Target, a bacterial VOC family protein: MGAKYAHTNLIARDWRRLATFYERVFGCTPASQERDLSGKWIEDATTIDGVHIRGIHLLLPGWGSSGPTLEIFQYSPQGPELSKEINRLGFGHIAFRVDDVEAVRRAVIANGGRDYGEQVTTRIPGEGAITFVYMADPEGNIIELQSWAAEESRGTTNRPPASSWGG

Starting design, a 75-residue minibinder: MSEKELARLFEEAKKKYGDEEGRYPGALVDKETGEAELASTTLDTFDMAAENIKDKPELAAYLFDKDGKLLKEAV

The predicted pose of the binder on its target:
Amino acid sequence: MGAKYAHTNLIARDWRRLATFYERVFGCTPASQERDLSGKWIEDATTIDGVHIRGIHLLLPGWGSSGPTLEIFQYSPQGPELSKEINRLGFGHIAFRVDDVEAVRRAVIANGGRDYGEQVTTRIPGEGAITFVYMADPEGNIIELQSWAAEESRGTTNRPPASSWGG
Amino acid sequence: MSEKELARLFEEAKKKYGDEEGRYPGALVDKETGEAELASTTLDTFDMAAENIKDKPELAAYLFDKDGKLLKEAV
């Protein structure tokens, strides 16, 4: 199988402001030059006469320079705005694993985003404890902040031996 | 928020971000925990943050000019 995940796309009213949000809050960095796309080839690809696309790719944190990107585009003309409820059918949300959910939540708000739901900590059998919260970026797209604590190992002598917290 | 505490927030934000063109030092403060998130942001982005905390009485937002004078606040 020769597939490699390339990007997730967001359509924005203001691509620069949205890109800045992801750079400031999550440490995303430019992966491309600014896009400024027009002409028959893009009209054919999008099926939109007269389309003009501006935007950028941002490298997602944690993957190095060849990792997947967040592609943020601004279309002219704009399409209809989709519902931003968390349970609407379609692409739902993107998630970032972070070291400190509360600190990043404050960064989201300080940079123009908002809370969506409440912060929760719970155990997922076989996976450990997750702390997470759903937020919205400045354009209302749902994002998840999460952090994981590993399940504590039982005993010190099992194969592969995992230590207890005490040990 | 006292004048001394505001001055401290300004100096910390300025130290963290330096002088960024078109941006102003700021902070989002959780009054219940004392935690603060330092920022370097635009007037427009500050206004979004201010609107987004109206229903959160524990949060306050402050924006300073380059000299440390309080330019905007949302409490």

The site centers on a target helix carrying Arg105, Arg106, Ala107, Ile109, Ala110 and Asn111, and on the following loop from Gly112 to Asp115. The target's Arg17, Arg24 and Pro138 also contribute, so the surface mixes arginines with nonpolar side chains and accessible backbone. The binder meets it with its strands, its second helix and nearby loops. All structures and binding outcomes described here come from computation, and none has been measured.

The first design combines A49S and K56A. In the starting binder, Ala49 on helix 2 only grazes target Ile109, Ala110 and Gly112, while the loop residue Lys56 forms a salt bridge with target Asp115 but lies near the like charge of Arg105. Predicted binding is stronger, and this design becomes the current lead. Ser49 hydrogen-bonds to the backbone of Ile109 and Ala110, Ala56 makes little contact, and binder Glu58 gains a salt bridge with Arg105. Both the new bonds and relief of charge repulsion may contribute.

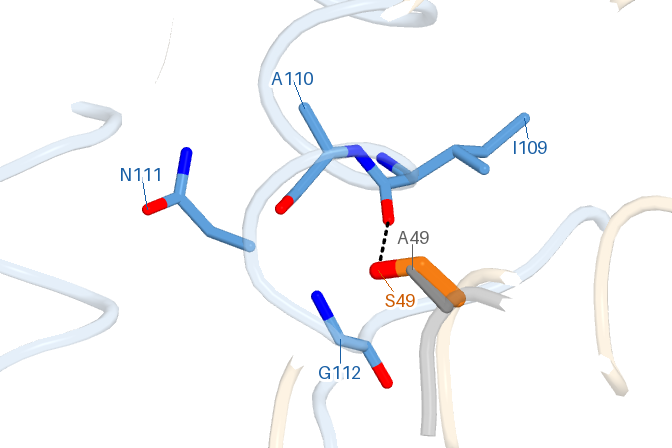
A49S beside target Ile109, Ala110, Asn111 and Gly112, with the old side chain in gray, the new one in orange and target residues in blue. Dashes in these pictures mark polar contacts in a single prediction; the description keeps to bonds found in a majority of the models.

S49T and E58D alter the binder's backbone-binding serine and the glutamate paired with target Arg105. The pair is predicted to impair binding. Thr49 rests against target Ile109 and keeps that hydrogen bond but loses the one to Ala110, and Asp58 has no stable contact. Elsewhere, binder Glu35 gains a salt bridge with target Arg106, and binder Arg23 stops packing against target Arg24. Aspartate may be too short to reach Arg105, though either mutation could be responsible.

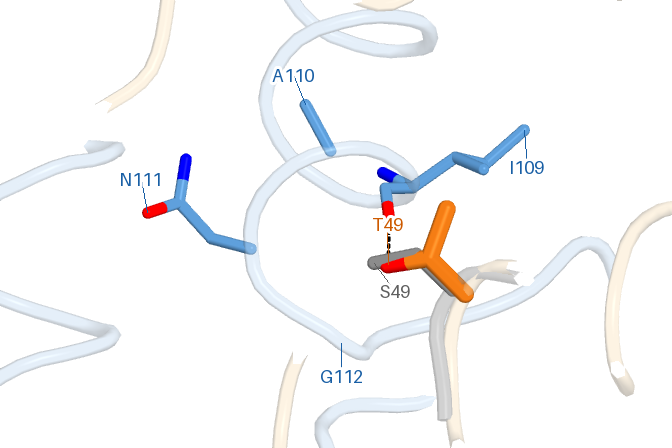
S49T with target Ile109, Ala110, Asn111 and Gly112.

M48A, on its own, shortens a helix 2 methionine that lies against target Gly112 and Pro138. The result is expected to be a weaker binder than the current lead. Ala48 only skims Gly112 and no longer reaches Pro138, which suggests that the long nonpolar side chain supplies useful packing.

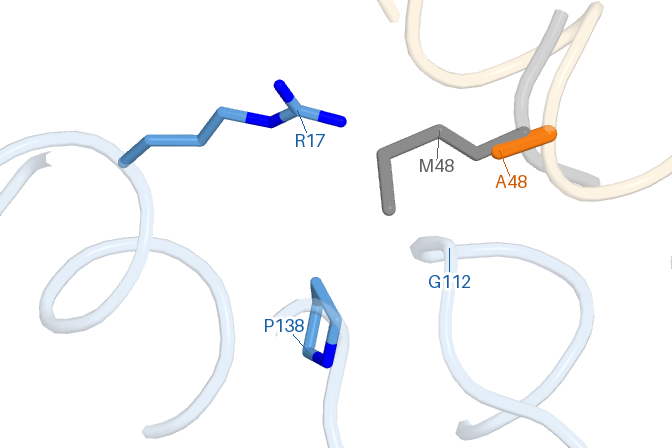
M48A with target Arg17, Gly112 and Pro138.

The next design pairs M48A with A39F, replacing both that methionine and a strand 2 alanine in marginal contact with target Ala110. Predicted binding is much weaker. The binder cannot be placed on the target with confidence, so no contacts can be interpreted. Since M48A alone costs less, the phenylalanine probably adds to the loss, perhaps through its bulk.

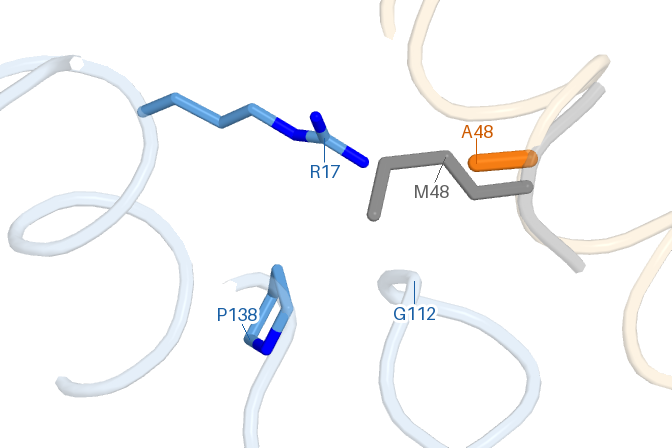
M48A, one of this design's mutations, near target Arg17, Gly112 and Pro138.

E35D, L43F and L59F are introduced together. In the current lead, Glu35 on strand 2 brushes target Arg106, Leu43 on helix 2 has no stable target contact, and Leu59 on strand 3 just reaches target Arg105 and Ile109. The combination is predicted to improve binding, and all three mutations are carried forward. Phe59 packs against Arg105, Arg106 and Ile109, Asp35 lies against Arg106 and forms a salt bridge, and binder Glu37 gains contact with target Ala110. Phe43 stays out of the interface. An aromatic ring plausibly suits the isoleucine and the long arginine side chains, but this design does not isolate its effect.

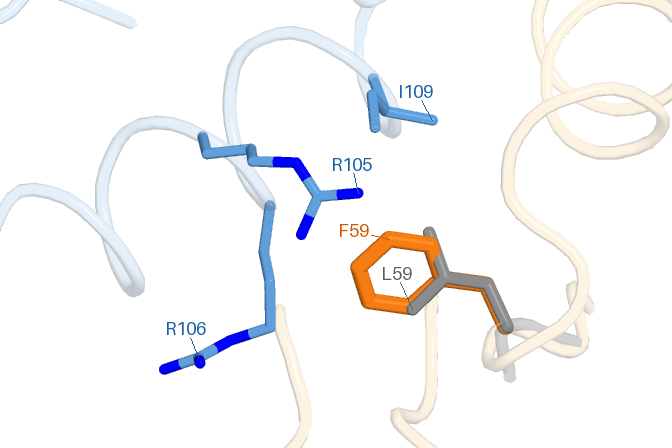
L59F with target Arg105, Arg106 and Ile109.

S40W and M48D change binder Ser40, on strand 2, whose backbone hydrogen-bonds to target Arg24, and Met48, which now touches target Arg17 as well as Gly112 and Pro138. This design is expected to be a much weaker binder. Trp40 hardly contacts Arg24. Asp48 gives up the methionine's packing for a salt bridge with Arg17, to which binder Thr45 also hydrogen-bonds. These polar gains apparently cannot offset the lost packing, the lost backbone bond, or both.

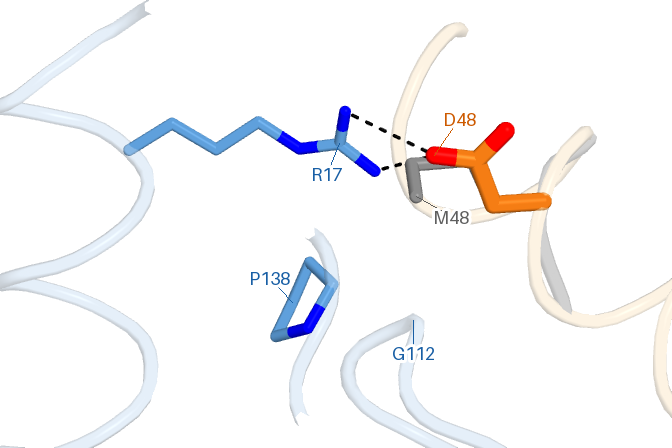
M48D with target Arg17, Gly112 and Pro138.

D35E restores the starting glutamate where binder Asp35 packs and pairs with target Arg106. Predicted binding is essentially unchanged, and the current lead keeps Asp35. Glu35 retains the salt bridge, so either acid seems adequate. This also makes E35D an unlikely source of the earlier gain.

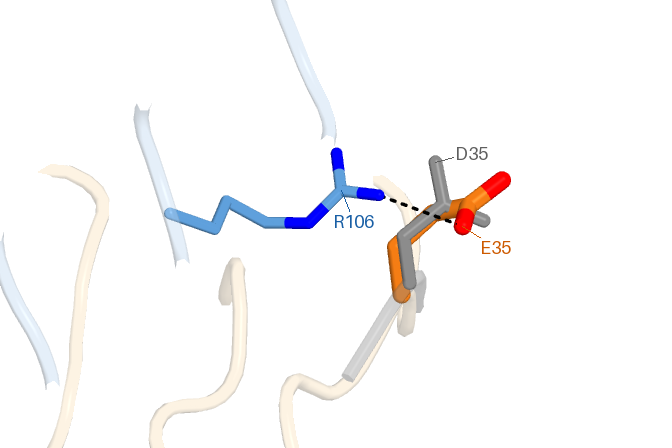
D35E beside target Arg106.

D35E is then combined with M48A, changing both that partner of target Arg106 and the methionine against target Arg17, Gly112 and Pro138. Together they are predicted to impair binding. Glu35 touches Arg106 without a salt bridge, and Ala48 keeps only faint contact with Arg17 and Gly112. Given the results of the single mutations, loss of the methionine is the likely cause.

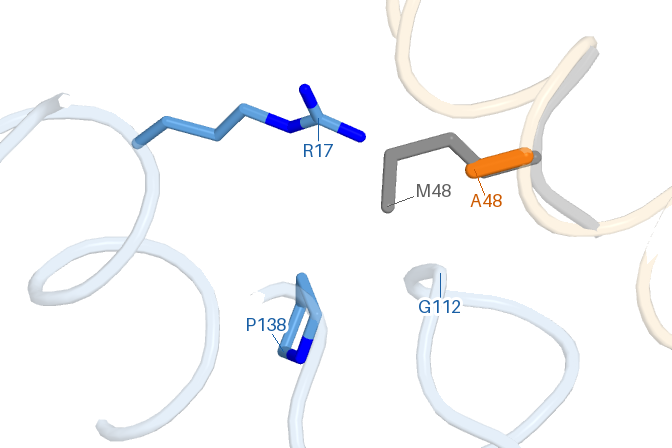
M48A shown against target Arg17, Gly112 and Pro138.

Another design carries L28Y, I53M and F59L. Binder Leu28, on strand 1, rests on target Arg106, Ile109 and Ala110; Ile53, on helix 2, grazes Ile109; and Phe59 covers target Arg105, Arg106 and Ile109. Predicted binding is far weaker. Met53 packs against Ile109, but Tyr28 keeps only Ala110 and Leu59 loses Arg105. Binder Asp35 also parts from Arg106, and binder Glu37 from Ala110. The larger residue at 28, the smaller one at 59, or both may disturb how the strands sit on the target helix.

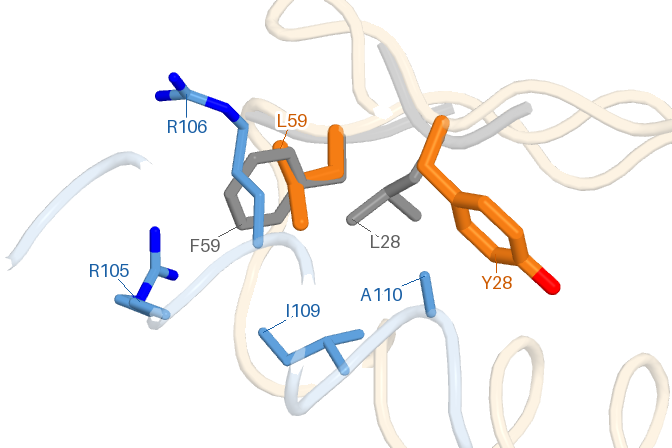
F59L and L28Y with target Arg105, Arg106, Ile109 and Ala110.

R23G and T45I replace a binder loop arginine near the like charge of target Arg24 and a helix 2 threonine that touches target Asn111. The pair is predicted to impair binding severely. Gly23 has no stable contact, Ile45 touches both Asn111 and target Arg17, and binder Met48 loses target Pro138. The contacts do not readily explain so large a loss. Glycine may loosen the loop, or isoleucine may shift the helix.

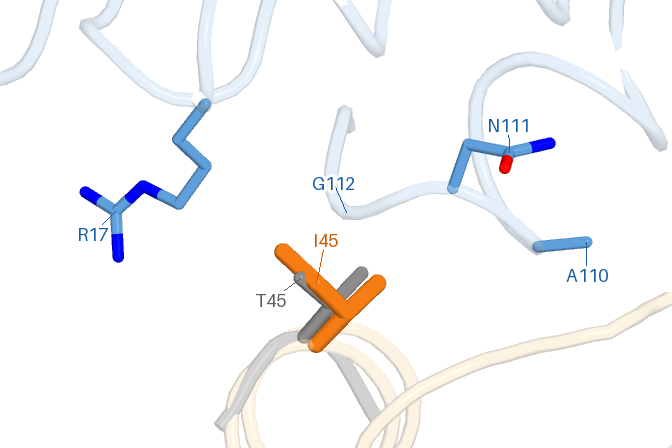
T45I with target Arg17, Ala110, Asn111 and Gly112.

The single mutation L28M exchanges the leucine lying on target Arg106, Ile109 and Ala110 for an unbranched side chain of similar size. The design is expected to be a far weaker binder. Met28 touches the same residues, so the contacts offer no explanation. The position may depend on leucine's branched shape and lower flexibility.

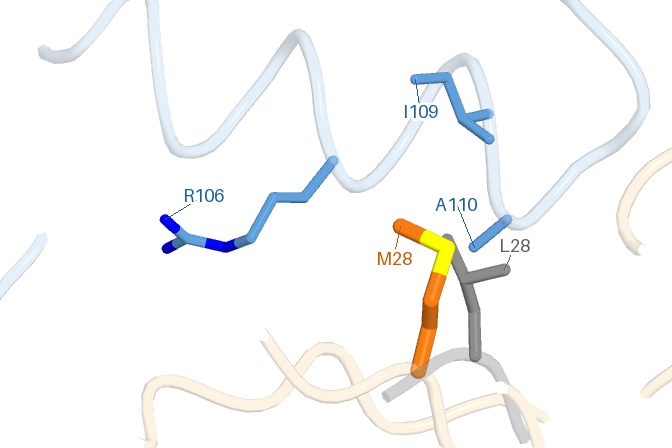
L28M with target Arg106, Ile109 and Ala110.

D55N and F59A alter a helix 2 aspartate that scarcely reaches target Asp115 and the ring that covers target Arg105, Arg106 and Ile109. Predicted binding is much weaker, and no reliable arrangement of the complex emerges. Removal of the ring is the more plausible cause, given how little contact Asp55 makes, although neither mutation is tested alone.

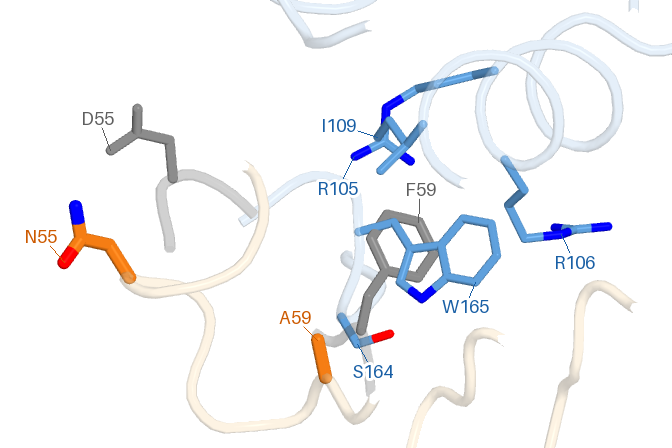
F59A and D55N with target Arg105, Arg106, Ile109, Ser164 and Trp165.

A39V enlarges binder Ala39, which has no stable target contact in the current lead. The mutation is predicted to improve binding, and this design takes over as the current lead. Val39 packs against target Ala110, probably filling a small nonpolar gap. A gap of limited size would also fit the result of the design containing Phe39.

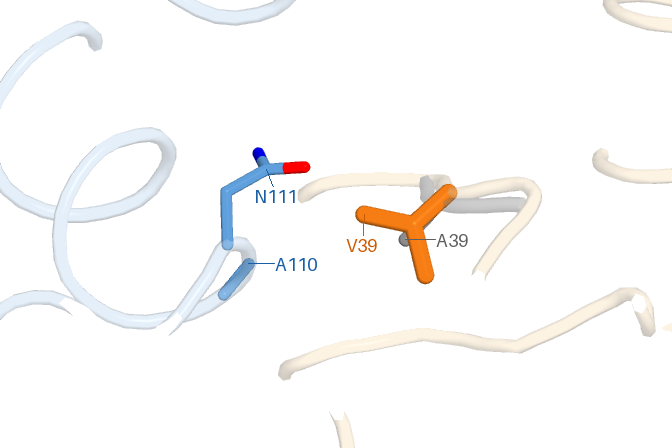
A39V with target Ala110 and Asn111.

L28F and F59Y change the leucine on target Arg106, Ile109 and Ala110 and the phenylalanine on target Arg105, Arg106 and Ile109. A much weaker binder is expected. Phe28 touches only Ala110, while Tyr59 hydrogen-bonds to Arg105 and rests on Arg106. Binder Ser49 gains packing with Ala110, and binder Met48 loses target Arg17. Both mutated positions have left Ile109, which may account for the loss, and the ring at 28 gives up the same contacts as tyrosine does.

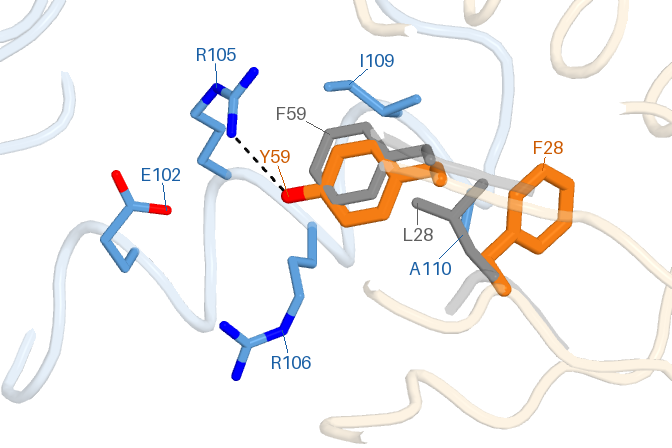
F59Y and L28F with target Glu102, Arg105, Arg106, Ile109 and Ala110.

E37I, M48A and S49T come as a set. Binder Glu37, on strand 2, lies along target Arg106, Ala107 and Ala110; Met48 meets target Arg17, Gly112 and Pro138; and Ser49 bonds to the target backbone at Ile109, Ala110 and Gly112. The set is predicted to impair binding greatly. Ile37 and Thr49 preserve those contacts, Thr49 adds packing with Ile109, and binder Asp30 gains a salt bridge with Arg106, but Ala48 only grazes Gly112. The loss exceeds that of M48A alone in an earlier lead, so the other mutations may carry costs that the contacts do not show.

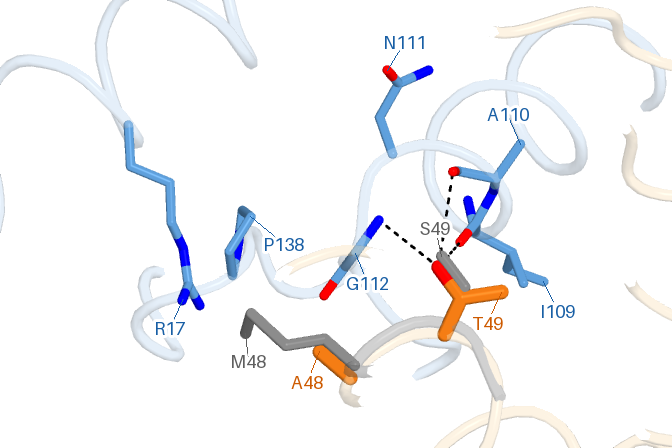
S49T and M48A with target Arg17, Ile109, Ala110, Asn111, Gly112 and Pro138.

R23Q and F59M replace the arginine near target Arg24 and the ring spanning target Arg105, Arg106 and Ile109. Predicted binding is far weaker than for the current lead. Gln23 makes only slight contact with Arg24, and Met59 retains Arg106 alone. Reduced coverage at position 59 is a likely reason, although binder Arg23 may also have a useful role despite its charge.

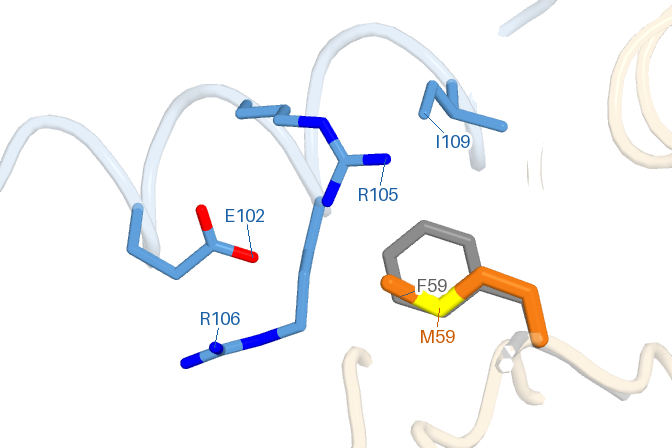
F59M with target Glu102, Arg105, Arg106 and Ile109.

The best design overall is the lead established by A39V, which carries E35D, A39V, L43F, A49S, K56A and L59F. Its predicted binding is much stronger than that of the starting design, and its interface is modelled with confidence.

Final sequence: MSEKELARLFEEAKKKYGDEEGRYPGALVDKETGDAELVSTTFDTFDMSAENIKDAPEFAAYLFDKDGKLLKEAV

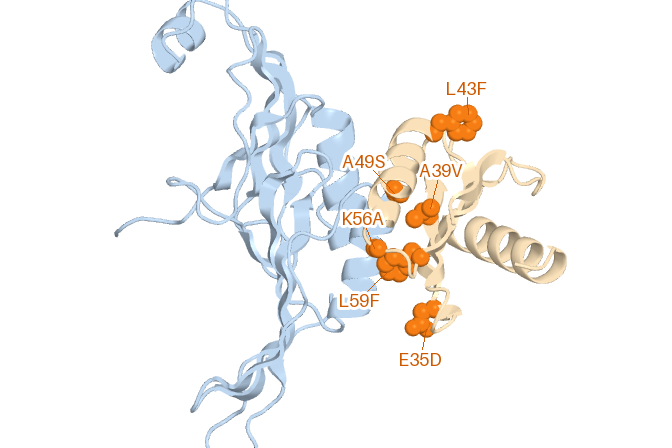
The whole final complex, with the target in pale blue, the binder in pale orange and side chains that differ from the start as orange spheres.

For this target, the predictions favor closely fitted nonpolar side chains over the helix from Arg105 to Ala110: leucine at binder position 28, valine at 39 and phenylalanine at 59. Methionine at 48 extends the packing to target Arg17, Gly112 and Pro138. Single mutations support Leu28, Val39 and Met48, whereas the evidence for Phe59 is consistent but comes from combined changes.

Around this core, the favored design bonds to the target backbone through Ser49 and Asn52. It also sets acids against target arginines, with Glu20 at Arg24, Glu58 at Arg105 and Asp35 at Arg106, where glutamate does about as well. The predictions disfavor methionine at 28 and alanine at 48. With less certainty, because other mutations accompany them, they also disfavor rings at 28 or 39, aspartate at 48, threonine at 49 and replacement of Phe59. Designs that add a salt bridge or remove a like charge while giving up core packing are expected to bind more weakly, so that packing is the first thing to preserve.